The target is a MoaD/ThiS family protein from Thermoprotei.

Target sequence: MNNFIKIKVRYLGSLSIEITSEEEYTFDQEISLRDLLKKLLERHEKLERVISSKGDLKPGYMMFINEIDYQLIGLDYVFKESSEIVIMPISHGGDI

Starting nanobody, numbered sequentially along its chain: EVQLVESGGGLVQAGGSLRLSCVASGIILERKAMAWYRQPPGNERDWVATIFGRSTMYADSVKGRFTVSRDNAKNTLYLQMNSLEPEDTATYYCWDFELEIWGQGTLVTVSS

Backbone model:
């Protein structure tokens, strides 16, 4: 009954101002990283610069899952426990 | 007041090595998302490396030559630069992603 997964999403750098500094999602069923990214985009239109409609991270940004580079984990990773995701830009001063 | 102070720059021959330091005061660096950037003369700042927790990422131009690390006891971020090339000549800055602050920078000049 109490098997909920909480995912904290932190936005660093310029994203903390453009979007928010952090937010939380609670799921009562498994969710993939790809599907989580799609939900972030649904909640925040401004994330279209960051997240593709197919649930992938666009160039110029970094993402870490529990402090691990998402590229080592993969977008089809299914969250099994409450986790923290951090998204931040690479480019200084935003996009050119 | 929060400050980041870079040091360790200087003049070095191509093929040489330097270790840059970024000492933080007013904040604790442990597990924070930090980066090194560099600004070549007359150019924009370029990303070099990022450290977050135990994860590191590098720009393609420095992979295999540069290593970012952190000493939590000294509250210091490091950039070990090996096999330096003239193209590495720049002012190097450390950066805190959360607070969005820069250090003053340290100049690295690599001569042929």
């Amino acid at each position: 009954m109490n098997n909920f997964i909480k995912i904290k999403v932190r936005y660093l750098g310029s994203l903390s101002i453009e979007i928010t500094s952090e937010e939380e999602y609670t799921f009562d069923q498994e969710i993939s990283l790809r599907d989580l990214l799609k939900k972030l985009l649904e909640r925040h239109e401004k994330l279209e610069r960051v997240i593709s409609s197919k649930g992938d991270l666009k160039p110029g940004y970094m993402m870490f899952i529990n402090e691990i580079d998402y590229q080592l984990i993969g977008l089809d990773y299914v969250f099994k426990e409450s986790s923290e995701i951090v998204i931040m830009p690479i480019s200084h001063g935003g996009d050119i | 007041e929060v400050q980041l102070v870079e040091s360790g720059g200087g003049l070095v021959q191509a093929g040489g090595s330097l270790r840059l330091s970024c000492v933080a005061s007013g904040i604790i660096l442990e597990r924070k998302a930090m980066a090194w950037y560099r600004q070549p003369p007359g150019n924009e700042r370029d990303w070099v490396a990022t450290i977050f927790g135990r994860s590191t990422m590098y720009a393609d131009s420095v992979k295999g030559r540069f290593t970012v690390s952190r000493d939590n006891a000294k509250n210091t971020l490091y950039l070990q630069m090996n096999s330096l090339e003239p193209e590495d000549t720049a002012t190097y800055y450390c950066w805190d992603f959360e607070l969005e602050i820069w250090g003053q920078g340290t100049l690295v000049t690599v001569s042929s």

Every structure and binding outcome described here is a computational prediction, not a measurement.

## Trial 1: Positions 52 and 100

What does F52S/E100D, in CDR2 and CDR3, do to the starting nanobody?

Predicted binding is weaker. In the starting design, the binder's Phe52 rests against target Phe64, Glu67 and Val86, while its Glu100 touches target Gly13 and hydrogen-bonds to the backbone of target Ser14. With both side chains shortened, the nanobody cannot be placed reliably, and neither mutation can be singled out. The starting design remains the current lead.

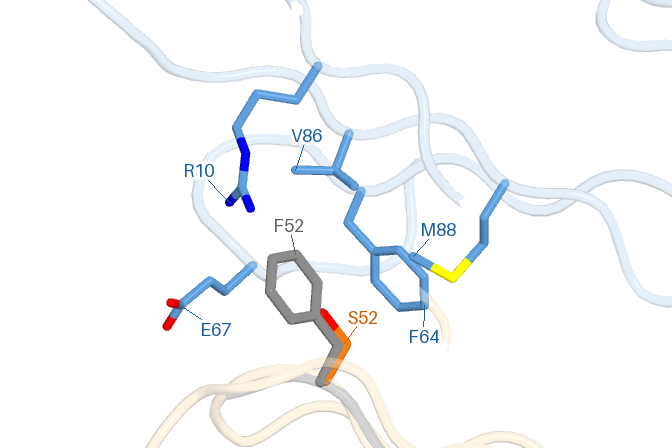
F52S overlaid on the earlier design's pose, with the old side chain in gray, the new one in orange and target residues, including Phe64, Glu67 and Val86, in blue. These views use one predicted model apiece and draw its polar contacts as dashes; a bond that most other predictions lack is treated as absent in the text.

## Trial 2: Position 52

How does the nanobody fare with F52G alone?

The modelled interface deteriorates sharply, and no dependable binding pose emerges. Glycine has no side chain to lay against target Phe64, Glu67 and Val86, which suggests that covering this largely hydrophobic patch helps anchor the binder. The current lead keeps Phe52.

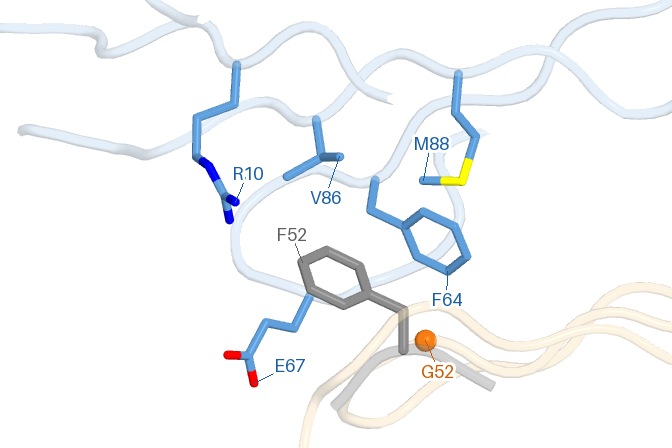
F52G beside target Phe64, Glu67, Val86 and Met88.

## Trial 3: Position 97

What happens when F97M exchanges a CDR3 ring for a flexible chain?

Binding is predicted to weaken, so Phe97 stays. The binder's Phe97 lies against target Leu12, Met62 and Met88 and shares a backbone hydrogen bond with target Gly13. Methionine preserves all of this except the contact with Leu12. Although also hydrophobic, it may be too narrow to span the same surface.

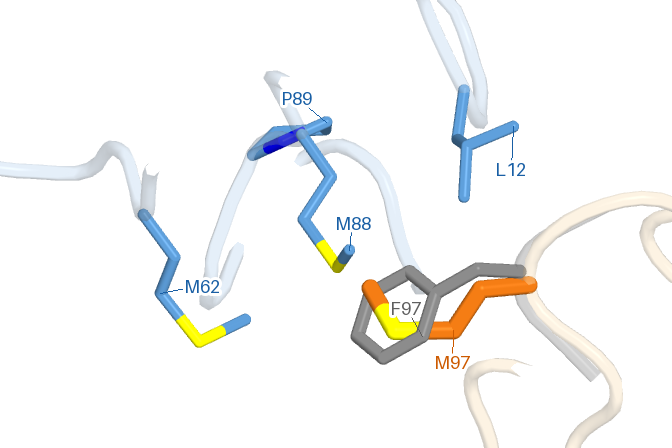
F97M among target Leu12, Met62, Met88 and Pro89.

## Trial 4: Positions 53 and 54

What is the effect of G53T/R54K in CDR2?

The modelled interface deteriorates, and the pair is dropped. The binder's Gly53 and Arg54 only graze target Glu67. The new Thr53 presses against that glutamate and hydrogen-bonds to its backbone, while Lys54 makes no lasting contact. Meanwhile, binder Ser55 loses its own bond to that backbone, and binder Met57 leaves target Phe64. The new bond seems to come at the expense of existing contacts, though either mutation could be responsible.

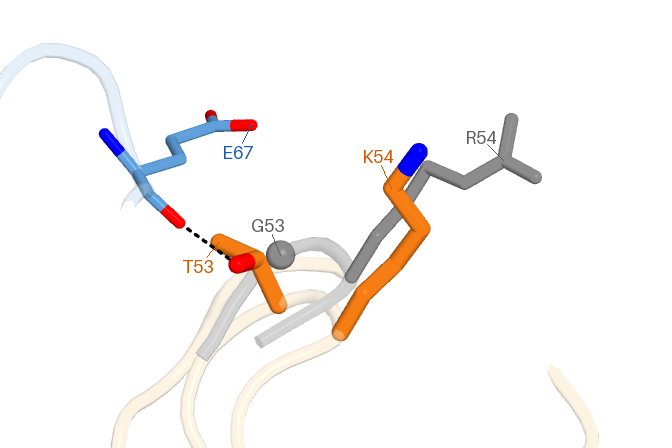
G53T/R54K next to target Glu67.

## Trial 5: Positions 52 and 98

Where does F52V/E98D leave the design?

Predicted binding is much weaker, and the current lead stands. In that lead, Phe52 covers the target patch around Phe64, and the binder's Glu98 forms a salt bridge with target Arg10. Valine is smaller than phenylalanine, and aspartate keeps the charge with less reach, so both interactions might suffer. The variant's pose is too uncertain to tell.

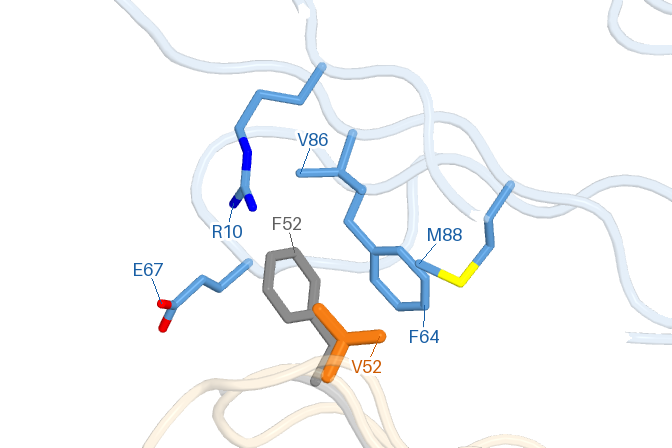
F52V with target Arg10, Phe64, Glu67 and Val86.

## Trial 6: Position 100

What follows when E100Q removes a negative charge from CDR3?

The modelled interface improves, making this variant the current lead. The binder's Glu100 touches target Gly13 and hydrogen-bonds to the backbone of target Ser14. Gln100 stays against Gly13 but bonds instead to that residue's backbone and to target Ser16. An amide can both donate and accept hydrogen bonds, which may suit this loop and the adjoining helix better than a carboxylate does.

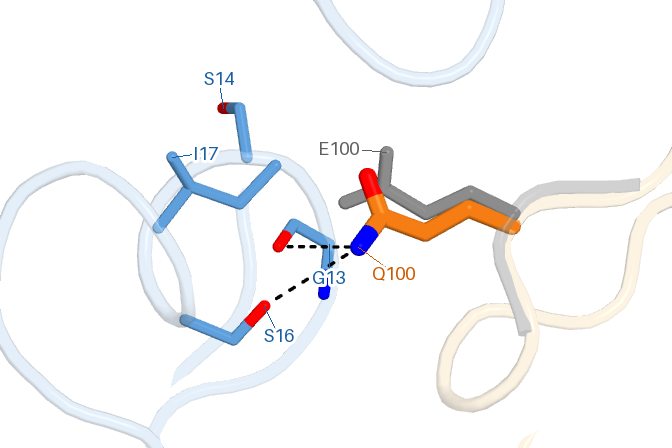
E100Q alongside target Gly13, Ser14, Ser16 and Ile17.

## Trial 7: Position 50

How does T50V, a swap of hydroxyl for methyl in CDR2, affect the prediction?

Binding is predicted to be stronger, and T50V joins E100Q in the current lead. Both threonine and valine sit against target Met62, so a fully nonpolar side chain is plausibly the better partner for that methionine.

Contacts also shift elsewhere. The binder's framework residues Tyr37, Glu44 and Asp46 pick up target Ile96, Gly93 and His92, respectively, while its Phe97 loses target Met62. Some of the benefit may come from this wider engagement of the target's C-terminal tail.

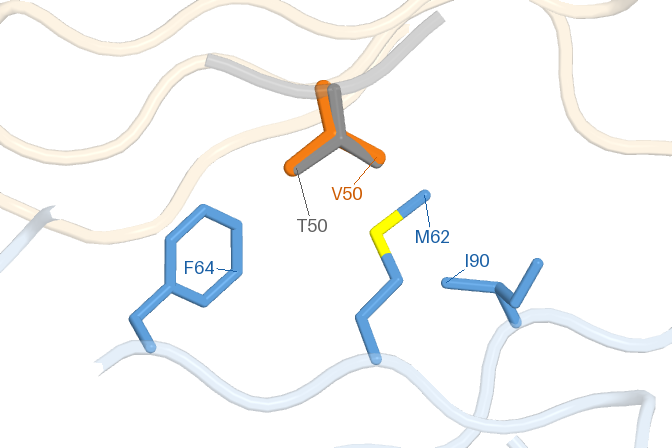
T50V near target Met62, Phe64 and Ile90.

## Trial 8: Position 53

What comes of giving the CDR2 glycine an amide side chain through G53N?

Predicted binding weakens, so Gly53 is retained. Where glycine only brushes target Glu67, asparagine lies against it and forms a hydrogen bond, but binder Glu44 loses target Gly93. As in trial 4, a new bond from this position brings no net gain. The loop may prefer a backbone shape that glycine adopts more easily.

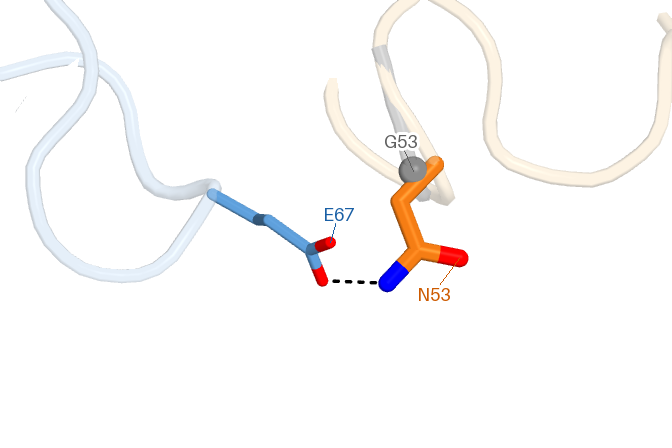
G53N beside target Glu67.

## Trial 9: Positions 29 and 100

How does the design respond to L29I/Q100K, in CDR1 and CDR3?

The modelled interface improves, and both mutations pass into the current lead. Binder position 29 has no consistent target contact as either leucine or isoleucine. The binder's Lys100 gives up glutamine's hydrogen bond to the backbone of target Gly13, but still touches that residue, keeps the bond to target Ser16 and now reaches target Ile17.

Lysine's long hydrocarbon stem can meet a nonpolar neighbour while its tip donates a hydrogen bond. That makes Q100K the likelier contributor, although the trial does not separate the two.

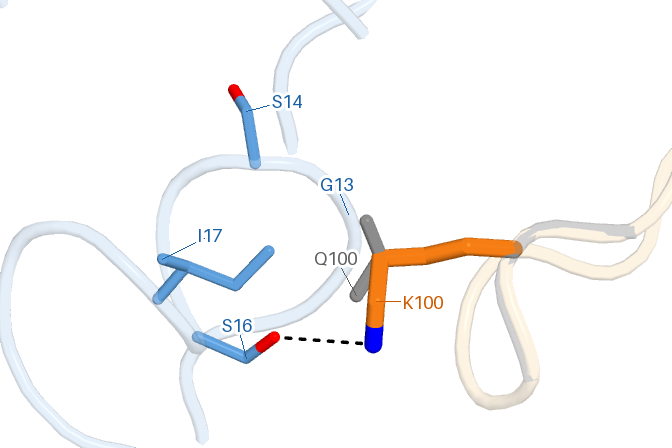
Q100K with target Gly13, Ser14, Ser16 and Ile17.

## Trial 10: Position 33

What happens when A33M lengthens a small CDR1 side chain?

Predicted binding is far weaker, and the current lead keeps Ala33. Alanine touches only target Met88, whereas methionine also reaches target Leu12, Phe64 and Val86. However, binder Phe97 loses its backbone hydrogen bond with target Gly13, and binder Lys100 loses target Ile17. The extra bulk probably pushes CDR3 out of its preferred position.

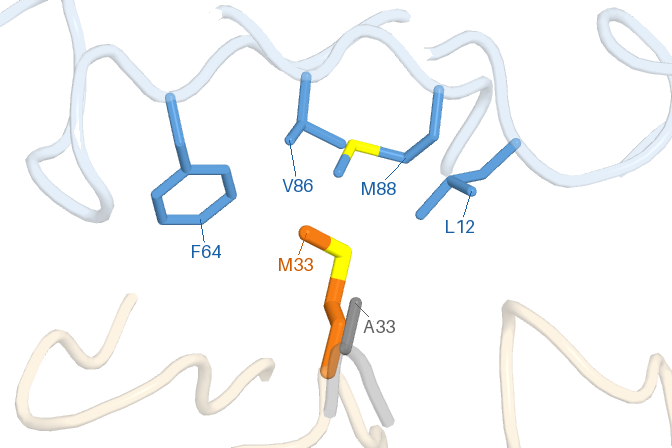
A33M among target Leu12, Phe64, Val86 and Met88.

## Trial 11: Position 55

What does S55D, which adds an acid to CDR2, do?

The modelled interface deteriorates severely, so the mutation is discarded. The binder's Ser55 sits against target Phe64 and hydrogen-bonds to the backbone of target Glu67. With aspartate there is no trustworthy pose to inspect. Repulsion from the target's nearby Glu67 and Asp69 is a reasonable guess, as is the loss of serine's hydrogen-bond donor.

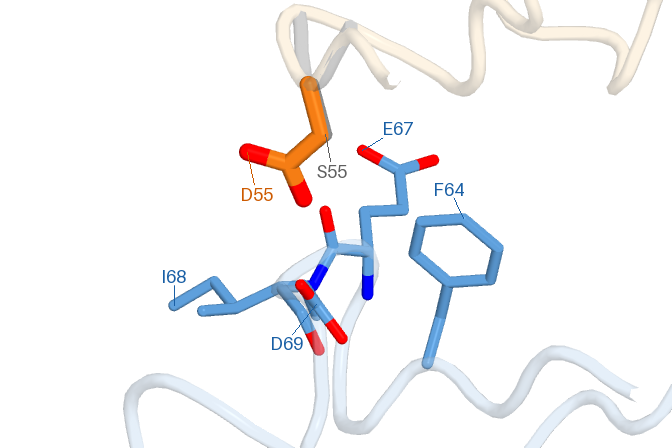
S55D overlaid on the earlier design's pose, with target Phe64, Glu67, Ile68 and Asp69.

## Trial 12: Positions 50 and 52

How do two added hydroxyls, from V50T/F52Y, play out?

Binding is predicted to be much weaker, and neither mutation is kept. The binder's Thr50 still meets target Met62, and its Tyr52 retains the ring's contacts while adding a hydrogen bond to target Glu84. Elsewhere, binder Trp47 loses target Met62, binder Met57 loses target Asp69, and binder Phe97 trades target Ile90 for Met62. The nanobody may sit differently to accommodate the polar groups, but this trial alone cannot divide the cost between them.

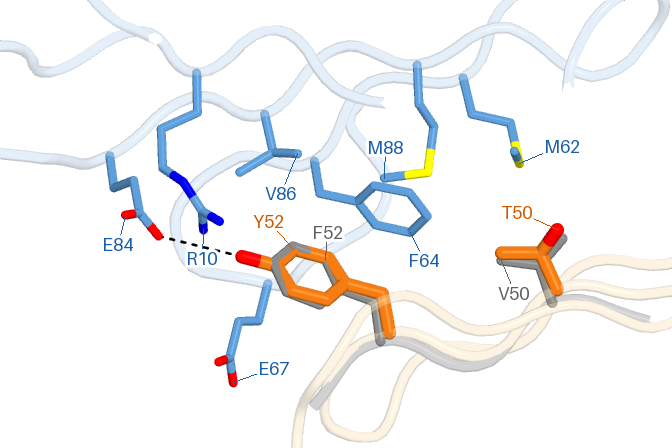
V50T/F52Y with target Met62, Phe64, Glu67, Glu84 and Val86.

## Trial 13: Position 57

What is the result of M57L in CDR2?

Predicted binding is essentially unchanged, and Met57 remains in the current lead. Leucine touches the same target residues as methionine: Met62, Phe64 and Asp69. A medium-sized hydrophobic side chain appears sufficient here, with no particular need for sulfur.

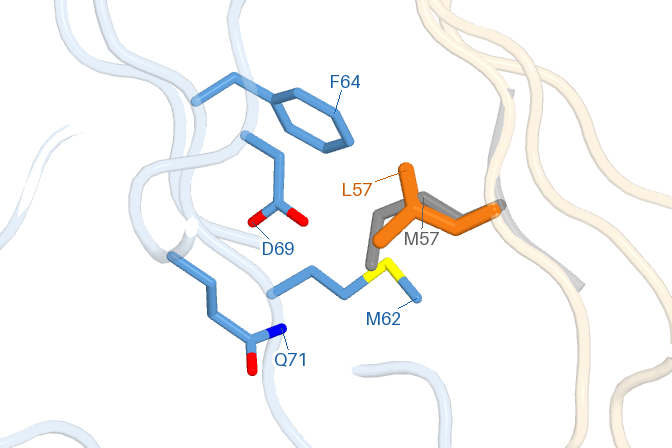
M57L near target Met62, Phe64, Asp69 and Gln71.

## Trial 14: Position 52

What does F52V do by itself?

The modelled interface deteriorates, so Phe52 stays. Valine holds on to target Phe64 and Glu67 but no longer reaches target Val86, and a new contact between binder Val50 and target Ile90 does not make up the difference. This position seems to need the reach of a ring, which a short hydrophobic branch lacks.

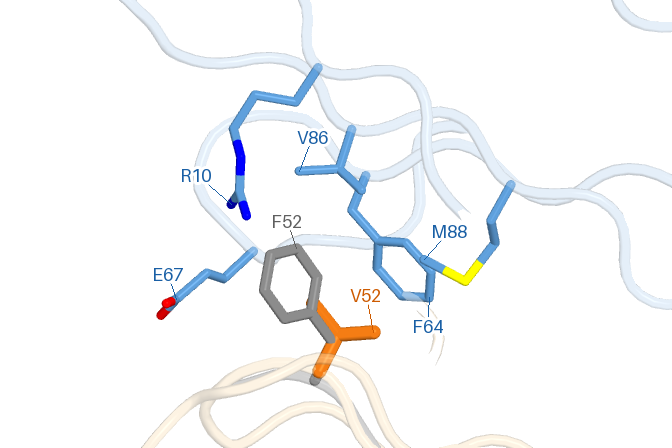
F52V beside target Phe64, Glu67, Val86 and Met88.

## Trial 15: Position 97

How does a branched side chain fare in CDR3 with F97I?

Predicted binding is weaker, leaving the current lead as it is. Isoleucine preserves the backbone hydrogen bond with target Gly13 and the contact with target Met88, but loses target Leu12 and Ile90. Binder Glu98 picks up Leu12 instead. Together with F97M, this suggests that the broad ring covers the hydrophobic surface better than either open chain.

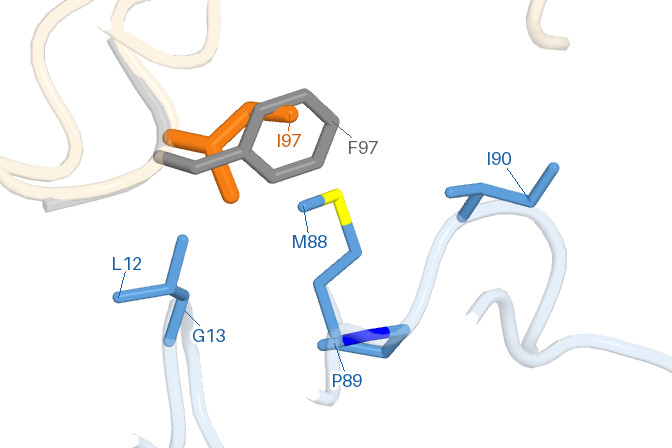
F97I among target Leu12, Gly13, Met88 and Ile90.

## Trial 16: Position 95

What follows from W95R at the start of CDR3?

The modelled interface deteriorates greatly, and Trp95 is kept. The binder's tryptophan rests on target Ile96. Arginine also touches that residue and adds a hydrogen bond to its backbone, so the contacts alone do not explain the result. Partly burying a charge, or losing a ring that supports the binder's own structure, could be the cause.

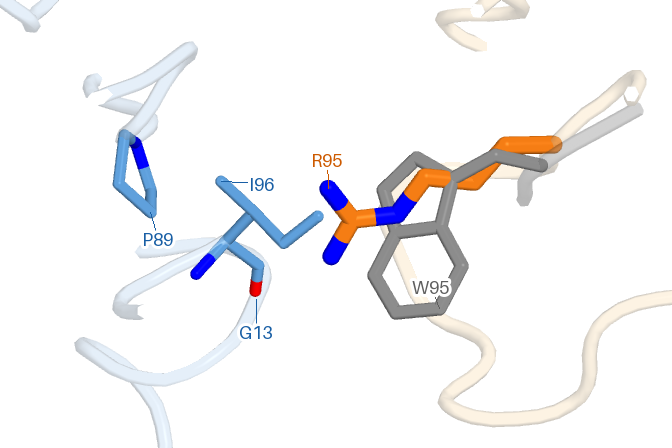
W95R with target Gly13, Pro89 and Ile96.

## Trial 17: Positions 31 and 57

Where does R31S/M57W, in CDR1 and CDR2, take the design?

Binding is predicted to weaken, and the pair is set aside. The binder's Arg31 forms a salt bridge with target Glu67, which serine hardly reaches. Its new Trp57 keeps methionine's contacts with target Met62, Phe64 and Asp69 and adds a hydrogen bond to Asp69, while binder Ser55 loses target Phe64. The missing salt bridge may outweigh the new bond, or the large ring may crowd its neighbours.

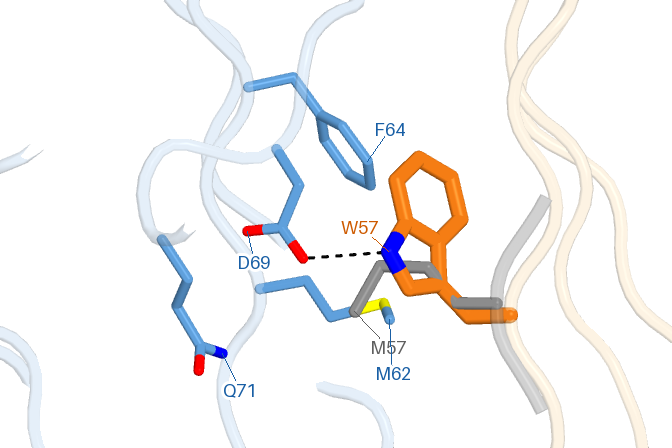
M57W alongside target Met62, Phe64, Asp69 and Gln71.

## Trial 18: Position 52

What happens when F52H supplies a more polar ring?

The modelled interface holds about steady, and the current lead retains Phe52. Like phenylalanine, histidine lies against target Phe64, Glu67 and Val86. Set beside the glycine and valine results, this suggests that a flat ring of suitable size matters more here than strong hydrophobicity.

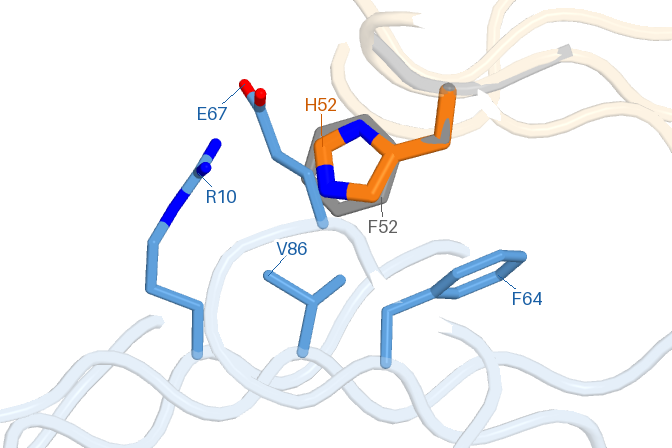
F52H next to target Arg10, Phe64, Glu67 and Val86.

## Trial 19: Position 50

What does V50T do on its own?

Predicted binding is weaker, so Val50 stays. Threonine still touches target Met62, but binder Tyr37 and Trp95 both lose target Ile96, and binder Phe97 exchanges target Ile90 for Met62. This agrees with trial 7 in linking valine to a closer fit along the target's tail. The setback is smaller than with V50T/F52Y, implying that tyrosine adds a cost of its own in that pair.

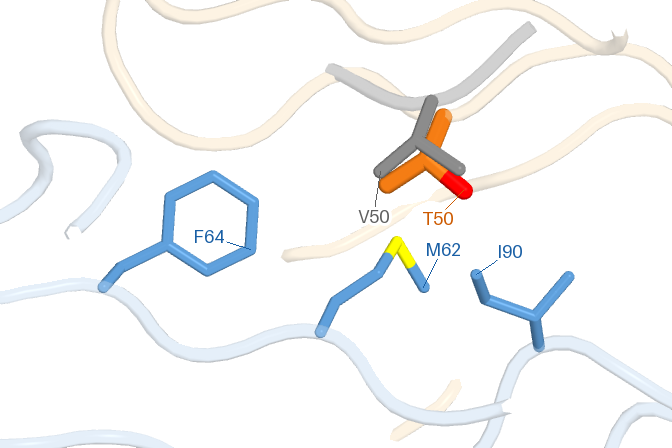
V50T near target Met62, Phe64 and Ile90.

## What this target wants from a binder

The best design is the current lead from trial 9, which differs from the start by L29I/T50V/E100K. Its predicted binding is far stronger than the starting nanobody's, and its interface is modelled with confidence.

Final sequence: EVQLVESGGGLVQAGGSLRLSCVASGIIIERKAMAWYRQPPGNERDWVAVIFGRSTMYADSVKGRFTVSRDNAKNTLYLQMNSLEPEDTATYYCWDFELKIWGQGTLVTVSS

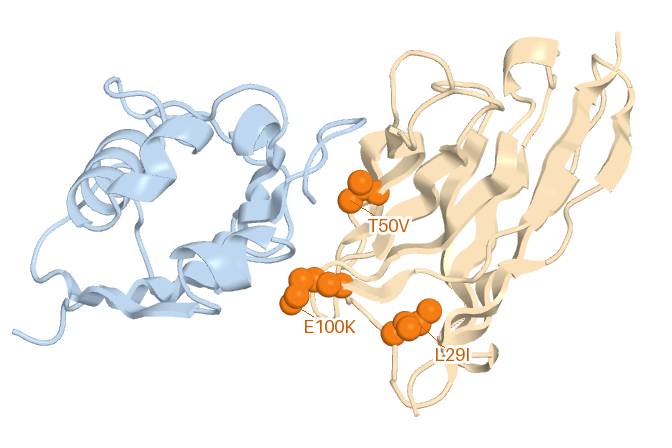
The whole final complex, with the target in pale blue, the binder in pale orange and the L29I/T50V/E100K side chains as orange spheres.

The predictions favor a binder that covers the target's hydrophobic strand surface of Met62, Phe64, Val86 and Met88. On the binder, that means phenylalanine or histidine at 52, valine over threonine at 50, methionine or leucine at 57, and a small alanine at 33. Phenylalanine at 97 extends the coverage to target Leu12 and Ile90, while binder Trp95 and the framework engage the target's tail.

Around this core, the favored design pairs binder Arg31 with target Glu67 and binder Glu98 with target Arg10, although neither salt bridge is tested alone. It also keeps hydrogen bonds from binder Ser55 and Phe97 to the target's backbone. At binder position 100, the predictions prefer a long hydrogen-bond donor facing target Ser16: glutamine, or lysine as tested together with L29I.

The predictions argue against removing the binder's rings at 52, 95 or 97, adding bulk at 33 or 53, or placing an acid at 55, and probably against tyrosine at 52. Several variants gain a hydrogen bond or extra packing and still have weaker predicted binding, so a new contact is best judged together with what it displaces.